# Designing an antibody against an XRE family transcriptional regulator

Our target is an XRE family transcriptional regulator from Aurantimonadaceae.

Here is its sequence: MTAADVRQILAAACRTAGSAKAWAAANGCSPSYVAEVLAGTRDPGPKILDGLGVEKVVGYRRVTCPE

And here is the starting antibody Fv, with each chain numbered sequentially: VH: EVQLVESGGGLVKPGGSLRLSCAASGFTFSDVWMNWVRQAPGKGLEWVGRIQTKAEGAPTDYAAPVKGRFTISRDDSKNTLYLQMNSLKSEDTAVYYCTTGPYLGRDGEYESYWGQGTLVTVSS VL: QSVLTQPPSVSGAPGQRVTISCTGSSSNIGGGLYVYWYQQLPGTAPKLIIYGDNKRPSGVPDRFSASKSGPSASLAITGLQAEDEADYYCQSLDENLGWTPVFGTGTKVTVL

Modelled complex:
Amino acid sequence: MTAADVRQILAAACRTAGSAKAWAAANGCSPSYVAEVLAGTRDPGPKILDGLGVEKVVGYRRVTCPE
Amino acid sequence: EVQLVESGGGLVKPGGSLRLSCAASGFTFSDVWMNWVRQAPGKGLEWVGRIQTKAEGAPTDYAAPVKGRFTISRDDSKNTLYLQMNSLKSEDTAVYYCTTGPYLGRDGEYESYWGQGTLVTVSS
Amino acid sequence: QSVLTQPPSVSGAPGQRVTISCTGSSSNIGGGLYVYWYQQLPGTAPKLIIYGDNKRPSGVPDRFSASKSGPSASLAITGLQAEDEADYYCQSLDENLGWTPVFGTGTKVTVL
Repeated sequence: MTAADVRQILAAACRTAGSAKAWAAANGCSPSYVAEVLAGTRDPGPKILDGLGVEKVVGYRRVTCPE
Repeated sequence: EVQLVESGGGLVKPGGSLRLSCAASGFTFSDVWMNWVRQAPGKGLEWVGRIQTKAEGAPTDYAAPVKGRFTISRDDSKNTLYLQMNSLKSEDTAVYYCTTGPYLGRDGEYESYWGQGTLVTVSS
Repeated sequence: QSVLTQPPSVSGAPGQRVTISCTGSSSNIGGGLYVYWYQQLPGTAPKLIIYGDNKRPSGVPDRFSASKSGPSASLAITGLQAEDEADYYCQSLDENLGWTPVFGTGTKVTVL
């Protein structure tokens, strides 16, 4: 699942709630923040992820070969 | 220093086609959504369309007046944004800007970079 | 396509305050979505001067300020200077158009 997938899920959730404002109110964030995420201005943060039931997983990879 | 440089503008007859390029440098082009914005002579700014990152599948959105006639693409290996314009009309005459639009940069500052624009004239 | 309405022009003498209105609808500014402002000097590309309704990027003088109420936003320029003579555009996102940008009609500021 990518940030684009999260944005699509968020857009659908906002449509189901009737608006970005309605979804934001139900999930403890501002309509402005929701809209900026949907417009690519910034990435989805914890309040949006929690409201969608999505978990961000962060990993590490060893860098072994220069290109 | 960030630079966006548009090219490919010129005179074209109605019904013709033109391809604009926007060469980017000084930022990580592959991480940023890109936009085209136009401005008819003596008129205001009008958003034309955008393209998301390649990592996101490069989805595009277009303003109603250009949908179906214009196509935005990107080549991250060349740090270049493109606008293919088909079935051109006199109403498409404008200076075309490429821009990042406003976005939150890695340093926590909002950024918004614009090119100088390239003129497209659609006339008989 | 949606557009945000601005007055065509405003003017002021050096040192005065001018304000520029920007009126949208419930699908953009009226829905609580952020307003951005751009300054376009003659013959140049637009420059972002306000983001997040009322915040200034680094390097923008504090005589530029902005506010938002309901479906309307306002840019204020205090201590008006000759170099402020330019076109000014507001911009928001429109929810009904898939959270895509919509620009204002533009306002020419003339310094008398």

Every structure and binding outcome that follows is a computed prediction, with nothing measured at the bench.

## Round 1: heavy Trp33Ser

We begin with heavy Trp33Ser, in CDR-H1. The tryptophan lies against the target's Arg7, Ala39 and Gly40.

This change yields a looser predicted binder, so the starting design remains our baseline, the best design so far. The variant cannot be placed reliably on the target. Probably the broad indole ring covers a surface that little serine cannot span.

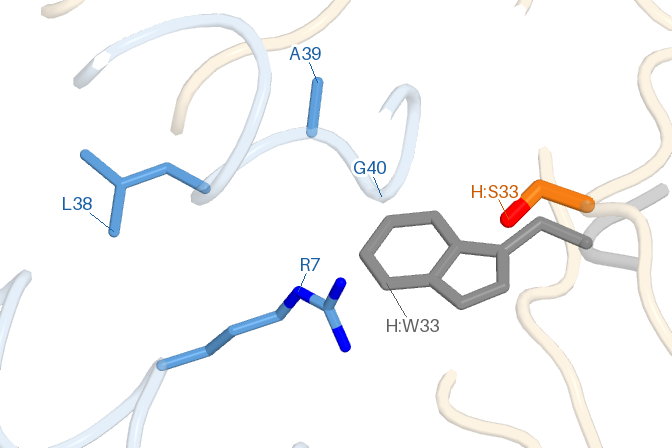
Heavy Trp33Ser, with the old side chain in gray, the new one in orange, and target Arg7, Leu38, Ala39 and Gly40 in blue. The close-ups each come from a single predicted structure, whose polar contacts are dashed; the text follows the consensus of the predictions, so the two can differ.

## Round 2: heavy Tyr110His

Next is heavy Tyr110His, in CDR-H3. This tyrosine hydrogen-bonds to target Glu36 and rests against both that residue and target Thr41.

The change is expected to weaken the complex, and we set it aside. No dependable arrangement emerges. Histidine is aromatic and can donate a hydrogen bond, but it is shorter and may not reach the carboxylate.

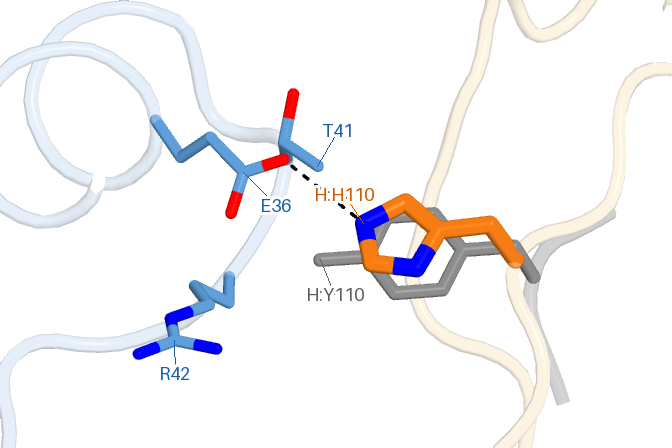
Heavy Tyr110His beside target Glu36, Thr41 and Arg42.

## Round 3: heavy Tyr110Ala

Heavy Tyr110Ala cuts the same side chain, the partner of target Glu36 and Thr41, down to a methyl group.

In predicted binding, it underperforms the baseline. Its contacts are uncertain, but losing both ring and hydroxyl presumably costs the packing and the hydrogen bond together.

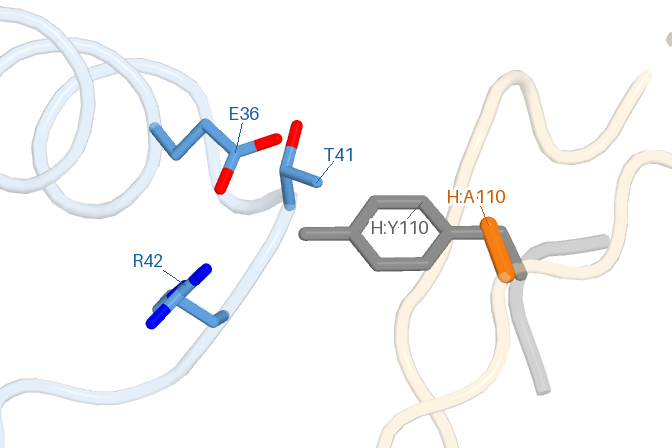
Heavy Tyr110Ala with target Glu36, Thr41 and Arg42.

## Round 4: light Tyr36Phe

Now we cross to CDR-L1, where light Tyr36 also hydrogen-bonds to target Glu36. Light Tyr36Phe removes only its hydroxyl.

Compared with the baseline, this variant ranks lower for predicted binding, and its position on the target is unclear. Because the ring survives, we can reasonably suspect that the hydroxyl's bond to the glutamate is what matters.

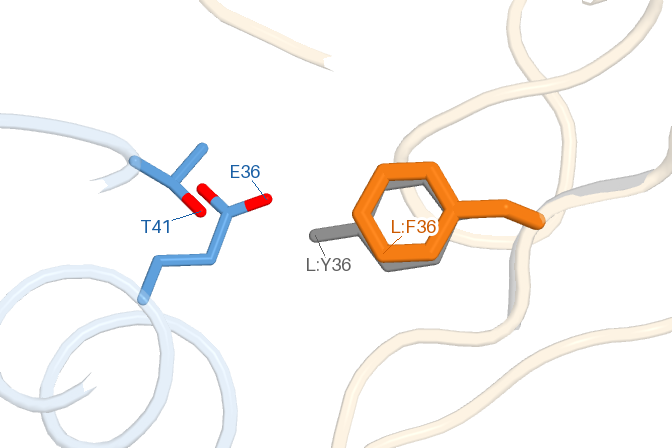
Light Tyr36Phe, laid onto the earlier design's pose, with target Glu36 and Thr41.

## Round 5: light Tyr36Lys

Light Tyr36Lys replaces that same hydrogen-bonding partner of target Glu36 with a positively charged side chain.

This likely disfavors complex formation, so the tyrosine stays. You might imagine a salt bridge, but we have no trustworthy structure showing one. A flexible lysine may be a poor substitute for a donor held in place by a rigid ring.

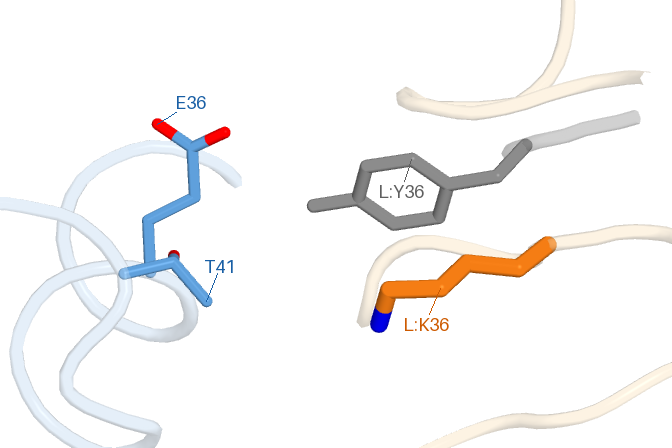
Light Tyr36Lys near target Glu36 and Thr41.

## Round 6: light Leu93Pro

In CDR-L3 we have light Leu93Pro. The leucine sits against Ala35 and Ala39, on one face of a target helix.

Introducing proline lowers the predicted affinity and leaves the binding geometry unresolved. Proline has less reach toward those alanines and also constrains the loop's backbone; either effect could be responsible.

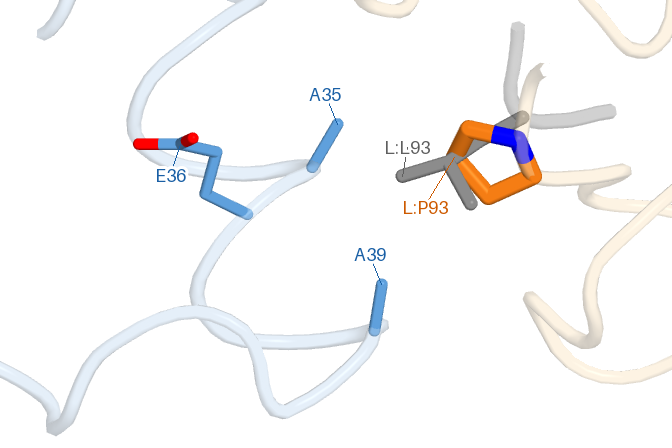
Light Leu93Pro with target Ala35, Glu36 and Ala39.

## Round 7: heavy Tyr110Thr

Heavy Tyr110Thr brings us back to the tyrosine that contacts target Glu36 and Thr41, this time keeping a hydroxyl on a short side chain.

The result is a looser binder in the prediction, with no reliable placement. Taken together, histidine, alanine and threonine suggest that this site needs tyrosine's combination of ring and far-reaching hydroxyl.

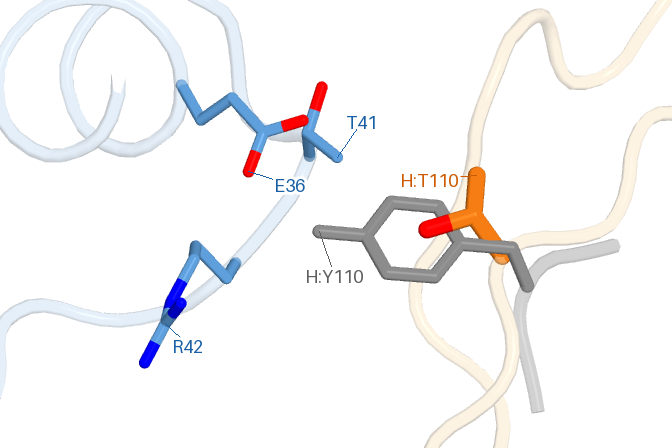
Heavy Tyr110Thr alongside target Glu36, Thr41 and Arg42.

## Round 8: heavy Glu56Arg

Heavy Glu56Arg reverses a charge in CDR-H2. The glutamate touches target Ala4 and forms a salt bridge with target Arg7.

Here the complex is expected to weaken, and we keep the glutamate. We cannot say where the new arginine settles, but it plausibly turns an attraction into a repulsion between two positive charges.

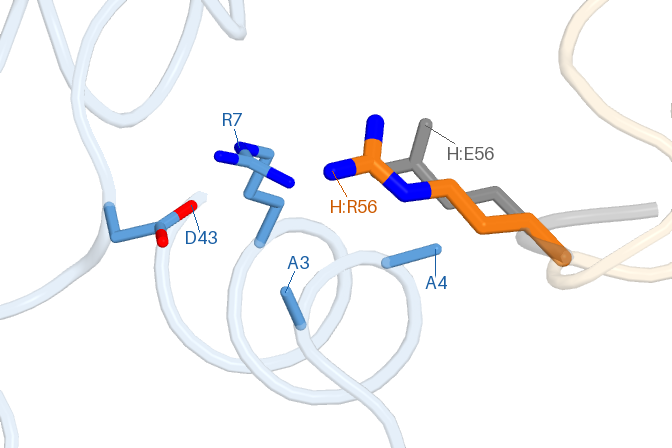
Heavy Glu56Arg with target Ala3, Ala4, Arg7 and Asp43.

## Round 9: heavy Pro102Thr

Consider heavy Pro102Thr, in CDR-H3, where the proline only grazes target Thr41.

Its predicted binding roughly matches the baseline, so we do not carry it forward. Threonine also just brushes target Thr41, while neighboring heavy Tyr103 now packs against that residue. The side chain at heavy position 102 seems too peripheral for this swap to matter much.

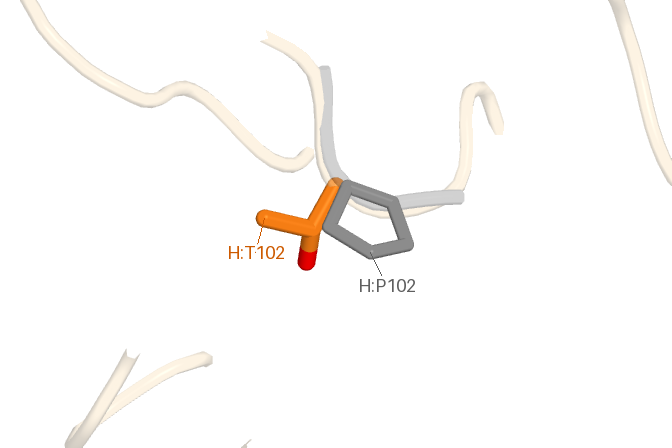
Heavy Pro102Thr, with no target residue close enough to be drawn.

## Round 10: heavy Arg50Met

Heavy Arg50Met puts a neutral side chain into CDR-H2. The arginine makes only glancing contact with target Leu38 and Ala39.

Set against the baseline, the variant ranks lower for computed binding and gives no convincing docked structure. Such faint contacts do not explain the loss. Perhaps the arginine helps organize the antibody's own loops.

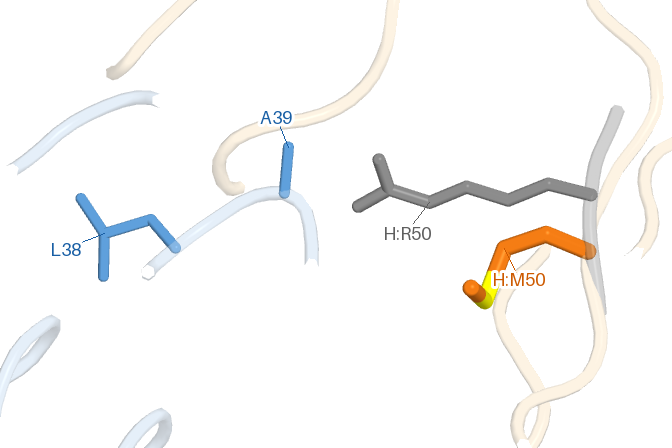
Heavy Arg50Met near target Leu38 and Ala39.

## Round 11: light Tyr34Arg

Back in CDR-L1, light Tyr34Arg replaces a ring that leans on target Ser32 and Glu36.

The change likely works against complex formation, and our baseline is still the starting design. The new contacts cannot be assigned with confidence. Despite the nearby glutamate, a long, charged arginine may be hard to accommodate, particularly with target Arg42 in the vicinity.

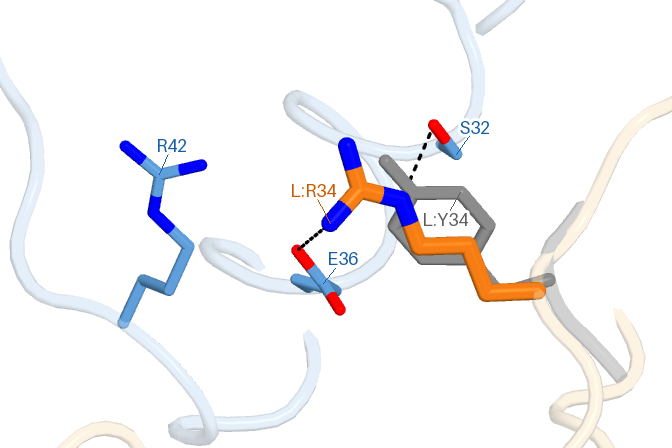
Light Tyr34Arg with target Ser32, Glu36 and Arg42.

## Round 12: light Leu33Tyr

One residue earlier comes light Leu33Tyr. The leucine packs against target Pro31 and Ala35.

Introducing tyrosine raises the predicted affinity, and this becomes our baseline. It keeps both contacts, reaches target Ala20 and hydrogen-bonds to the backbone of target Lys21. Its extra length and polar tip probably let it bridge two stretches of the target.

The surroundings shift as well. Heavy Tyr103 meets target Thr41, light Trp99 trades target Ala11 and Cys14 for Ala39, and light Glu95 stops packing against target Ala20.

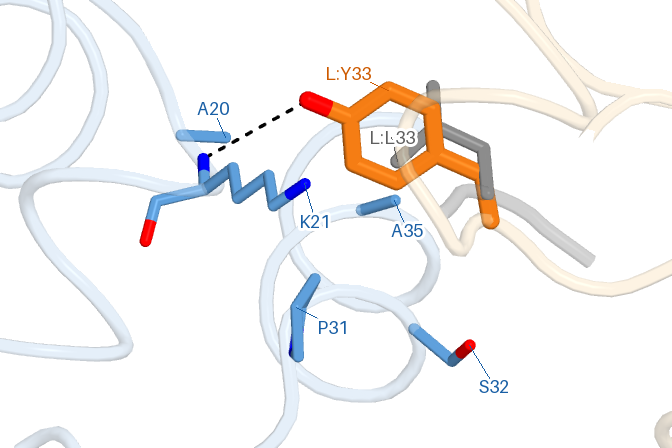
Light Leu33Tyr among target Ala20, Lys21, Pro31, Ser32 and Ala35.

## Round 13: light Trp99Tyr

On that baseline, light Trp99Tyr shrinks a CDR-L3 aromatic that covers target Ala20, Ala35, Leu38 and Ala39.

This yields a looser modelled binder, so tryptophan stays. Tyrosine still touches target Ala20 and Leu38 and hydrogen-bonds to the Ala20 backbone, but loses Ala35 and Ala39. Light Glu95 gives up its own bond to that backbone, along with its packing on target Ser19. Although heavy Pro102 gains a backbone hydrogen bond to target Thr41, the losses apparently outweigh the gains.

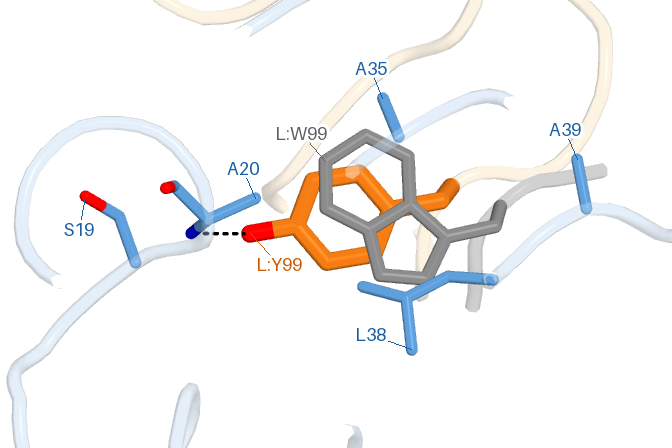
Light Trp99Tyr with target Ser19, Ala20, Ala35, Leu38 and Ala39.

## Round 14: light Leu93Phe

Light Leu93Phe puts an aromatic ring in place of the leucine resting on target Ala35 and Ala39.

The change is expected to strengthen the complex, and it joins light Leu33Tyr in the baseline. Phenylalanine packs only against target Ala39, while the backbone of heavy Pro102 gains a hydrogen bond to target Thr41. Remember that this bond also appears with light Trp99Tyr, so the contacts alone do not explain the gain. The larger ring may fill the space better.

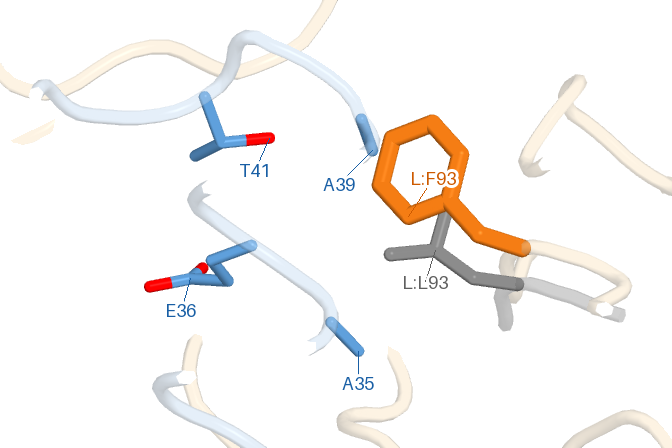
Light Leu93Phe beside target Ala35, Glu36, Ala39 and Thr41.

## Round 15: heavy Leu104Ile

Heavy Leu104Ile moves a side-chain branch in CDR-H3. The leucine lies against target Arg42 and shares a backbone-to-backbone hydrogen bond with target Thr41.

In the prediction it stands about level with the baseline, and we retain leucine. Isoleucine preserves both interactions, presumably because the bond uses main-chain atoms and the two side chains offer similar hydrophobic surfaces.

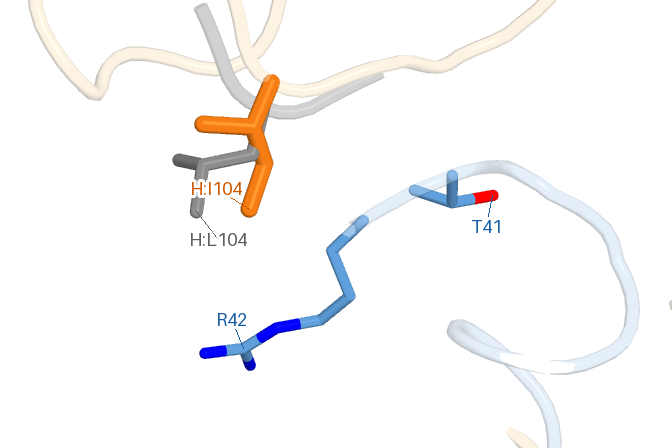
Heavy Leu104Ile with target Thr41 and Arg42.

## Round 16: light Tyr34Ser

Light Tyr34Ser exchanges the ring lying on target Ser32 and Glu36 for a small polar side chain.

Compared with the baseline, this variant ranks far higher for predicted binding, and we adopt it. Serine keeps both contacts and adds a hydrogen bond from its backbone to target Ser32. That target serine also gains a backbone-to-backbone bond with light Gly32 and a hydrogen bond with light Asp53, while light Tyr33 now packs against target Lys21.

The likely reading is that less bulk lets CDR-L1 settle closer. That fits the poor showing of arginine here, although that change was made on an earlier baseline.

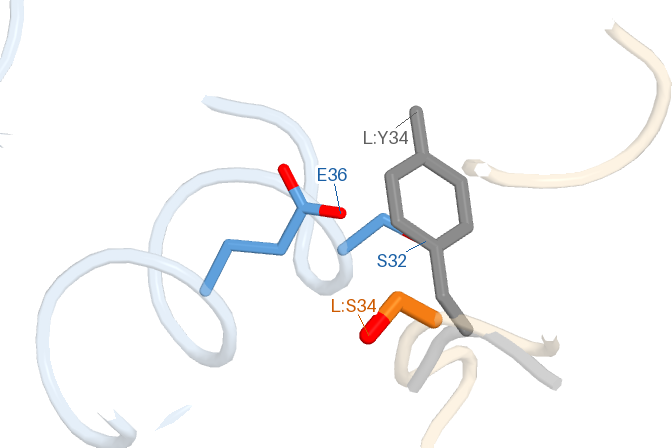
Light Tyr34Ser next to target Ser32 and Glu36.

## Round 17: light Phe93Gly

Light Phe93Gly removes the side chain that sits against target Ala39.

This likely disfavors complex formation by a large margin, so phenylalanine stays. No credible bound arrangement emerges. Glycine probably leaves a gap and loosens the loop; together with the proline result, it suggests a need for hydrophobic bulk here.

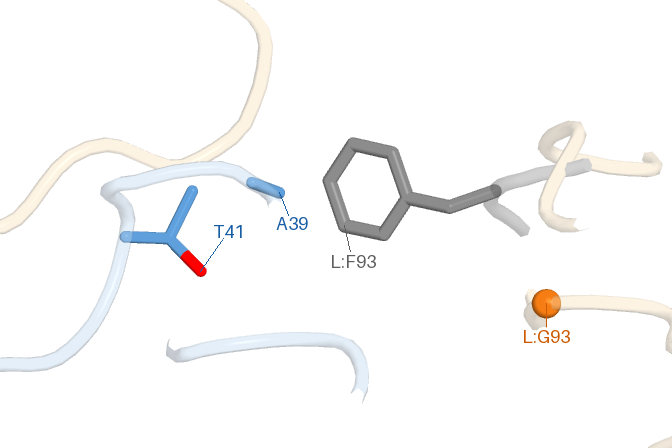
Light Phe93Gly with target Ala39 and Thr41.

## The final design: light Leu33Tyr + Tyr34Ser + Leu93Phe

Our best design is the baseline from round 16. It ranks far above the start for predicted binding, and its interface is modelled with confidence.

Here is its sequence: VH: EVQLVESGGGLVKPGGSLRLSCAASGFTFSDVWMNWVRQAPGKGLEWVGRIQTKAEGAPTDYAAPVKGRFTISRDDSKNTLYLQMNSLKSEDTAVYYCTTGPYLGRDGEYESYWGQGTLVTVSS VL: QSVLTQPPSVSGAPGQRVTISCTGSSSNIGGGYSVYWYQQLPGTAPKLIIYGDNKRPSGVPDRFSASKSGPSASLAITGLQAEDEADYYCQSFDENLGWTPVFGTGTKVTVL

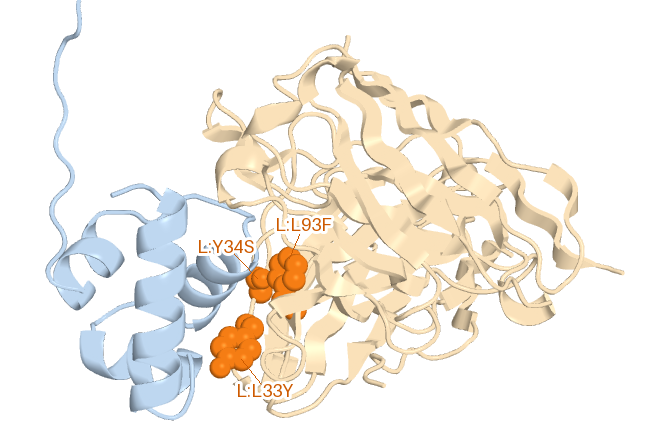
The whole final complex, with the target in pale blue, the binder in pale orange, and the side chains of light Leu33Tyr + Tyr34Ser + Leu93Phe as orange spheres.

## What this target wants from a binder

So what do the predictions favor? First, large aromatic side chains over the target's alanine-rich surface around Ala20, Ala35 and Ala39. That means heavy Trp33, light Trp99, light Phe93 and light Tyr33, which also reaches the backbone of target Lys21.

Second, they favor well-placed partners for the target's charges: heavy Tyr110 and light Tyr36 offering hydroxyls to target Glu36, and acidic heavy Glu56 facing target Arg7. Heavy Arg50 is worth keeping too, though its role is unclear.

Third, they favor a small serine at light position 34. In the final model, target Ser32 hydrogen-bonds with light Gly32, Ser34, Asp53 and the framework residue Lys68. Heavy positions 102 and 104 hold target Thr41 through their backbones, and each tolerates the one substitution tried.

Finally, the predictions argue against shrinking the aromatic anchors, replacing either tyrosine that bonds to target Glu36, putting arginine at heavy 56 or light 34, and placing proline or glycine at light 93.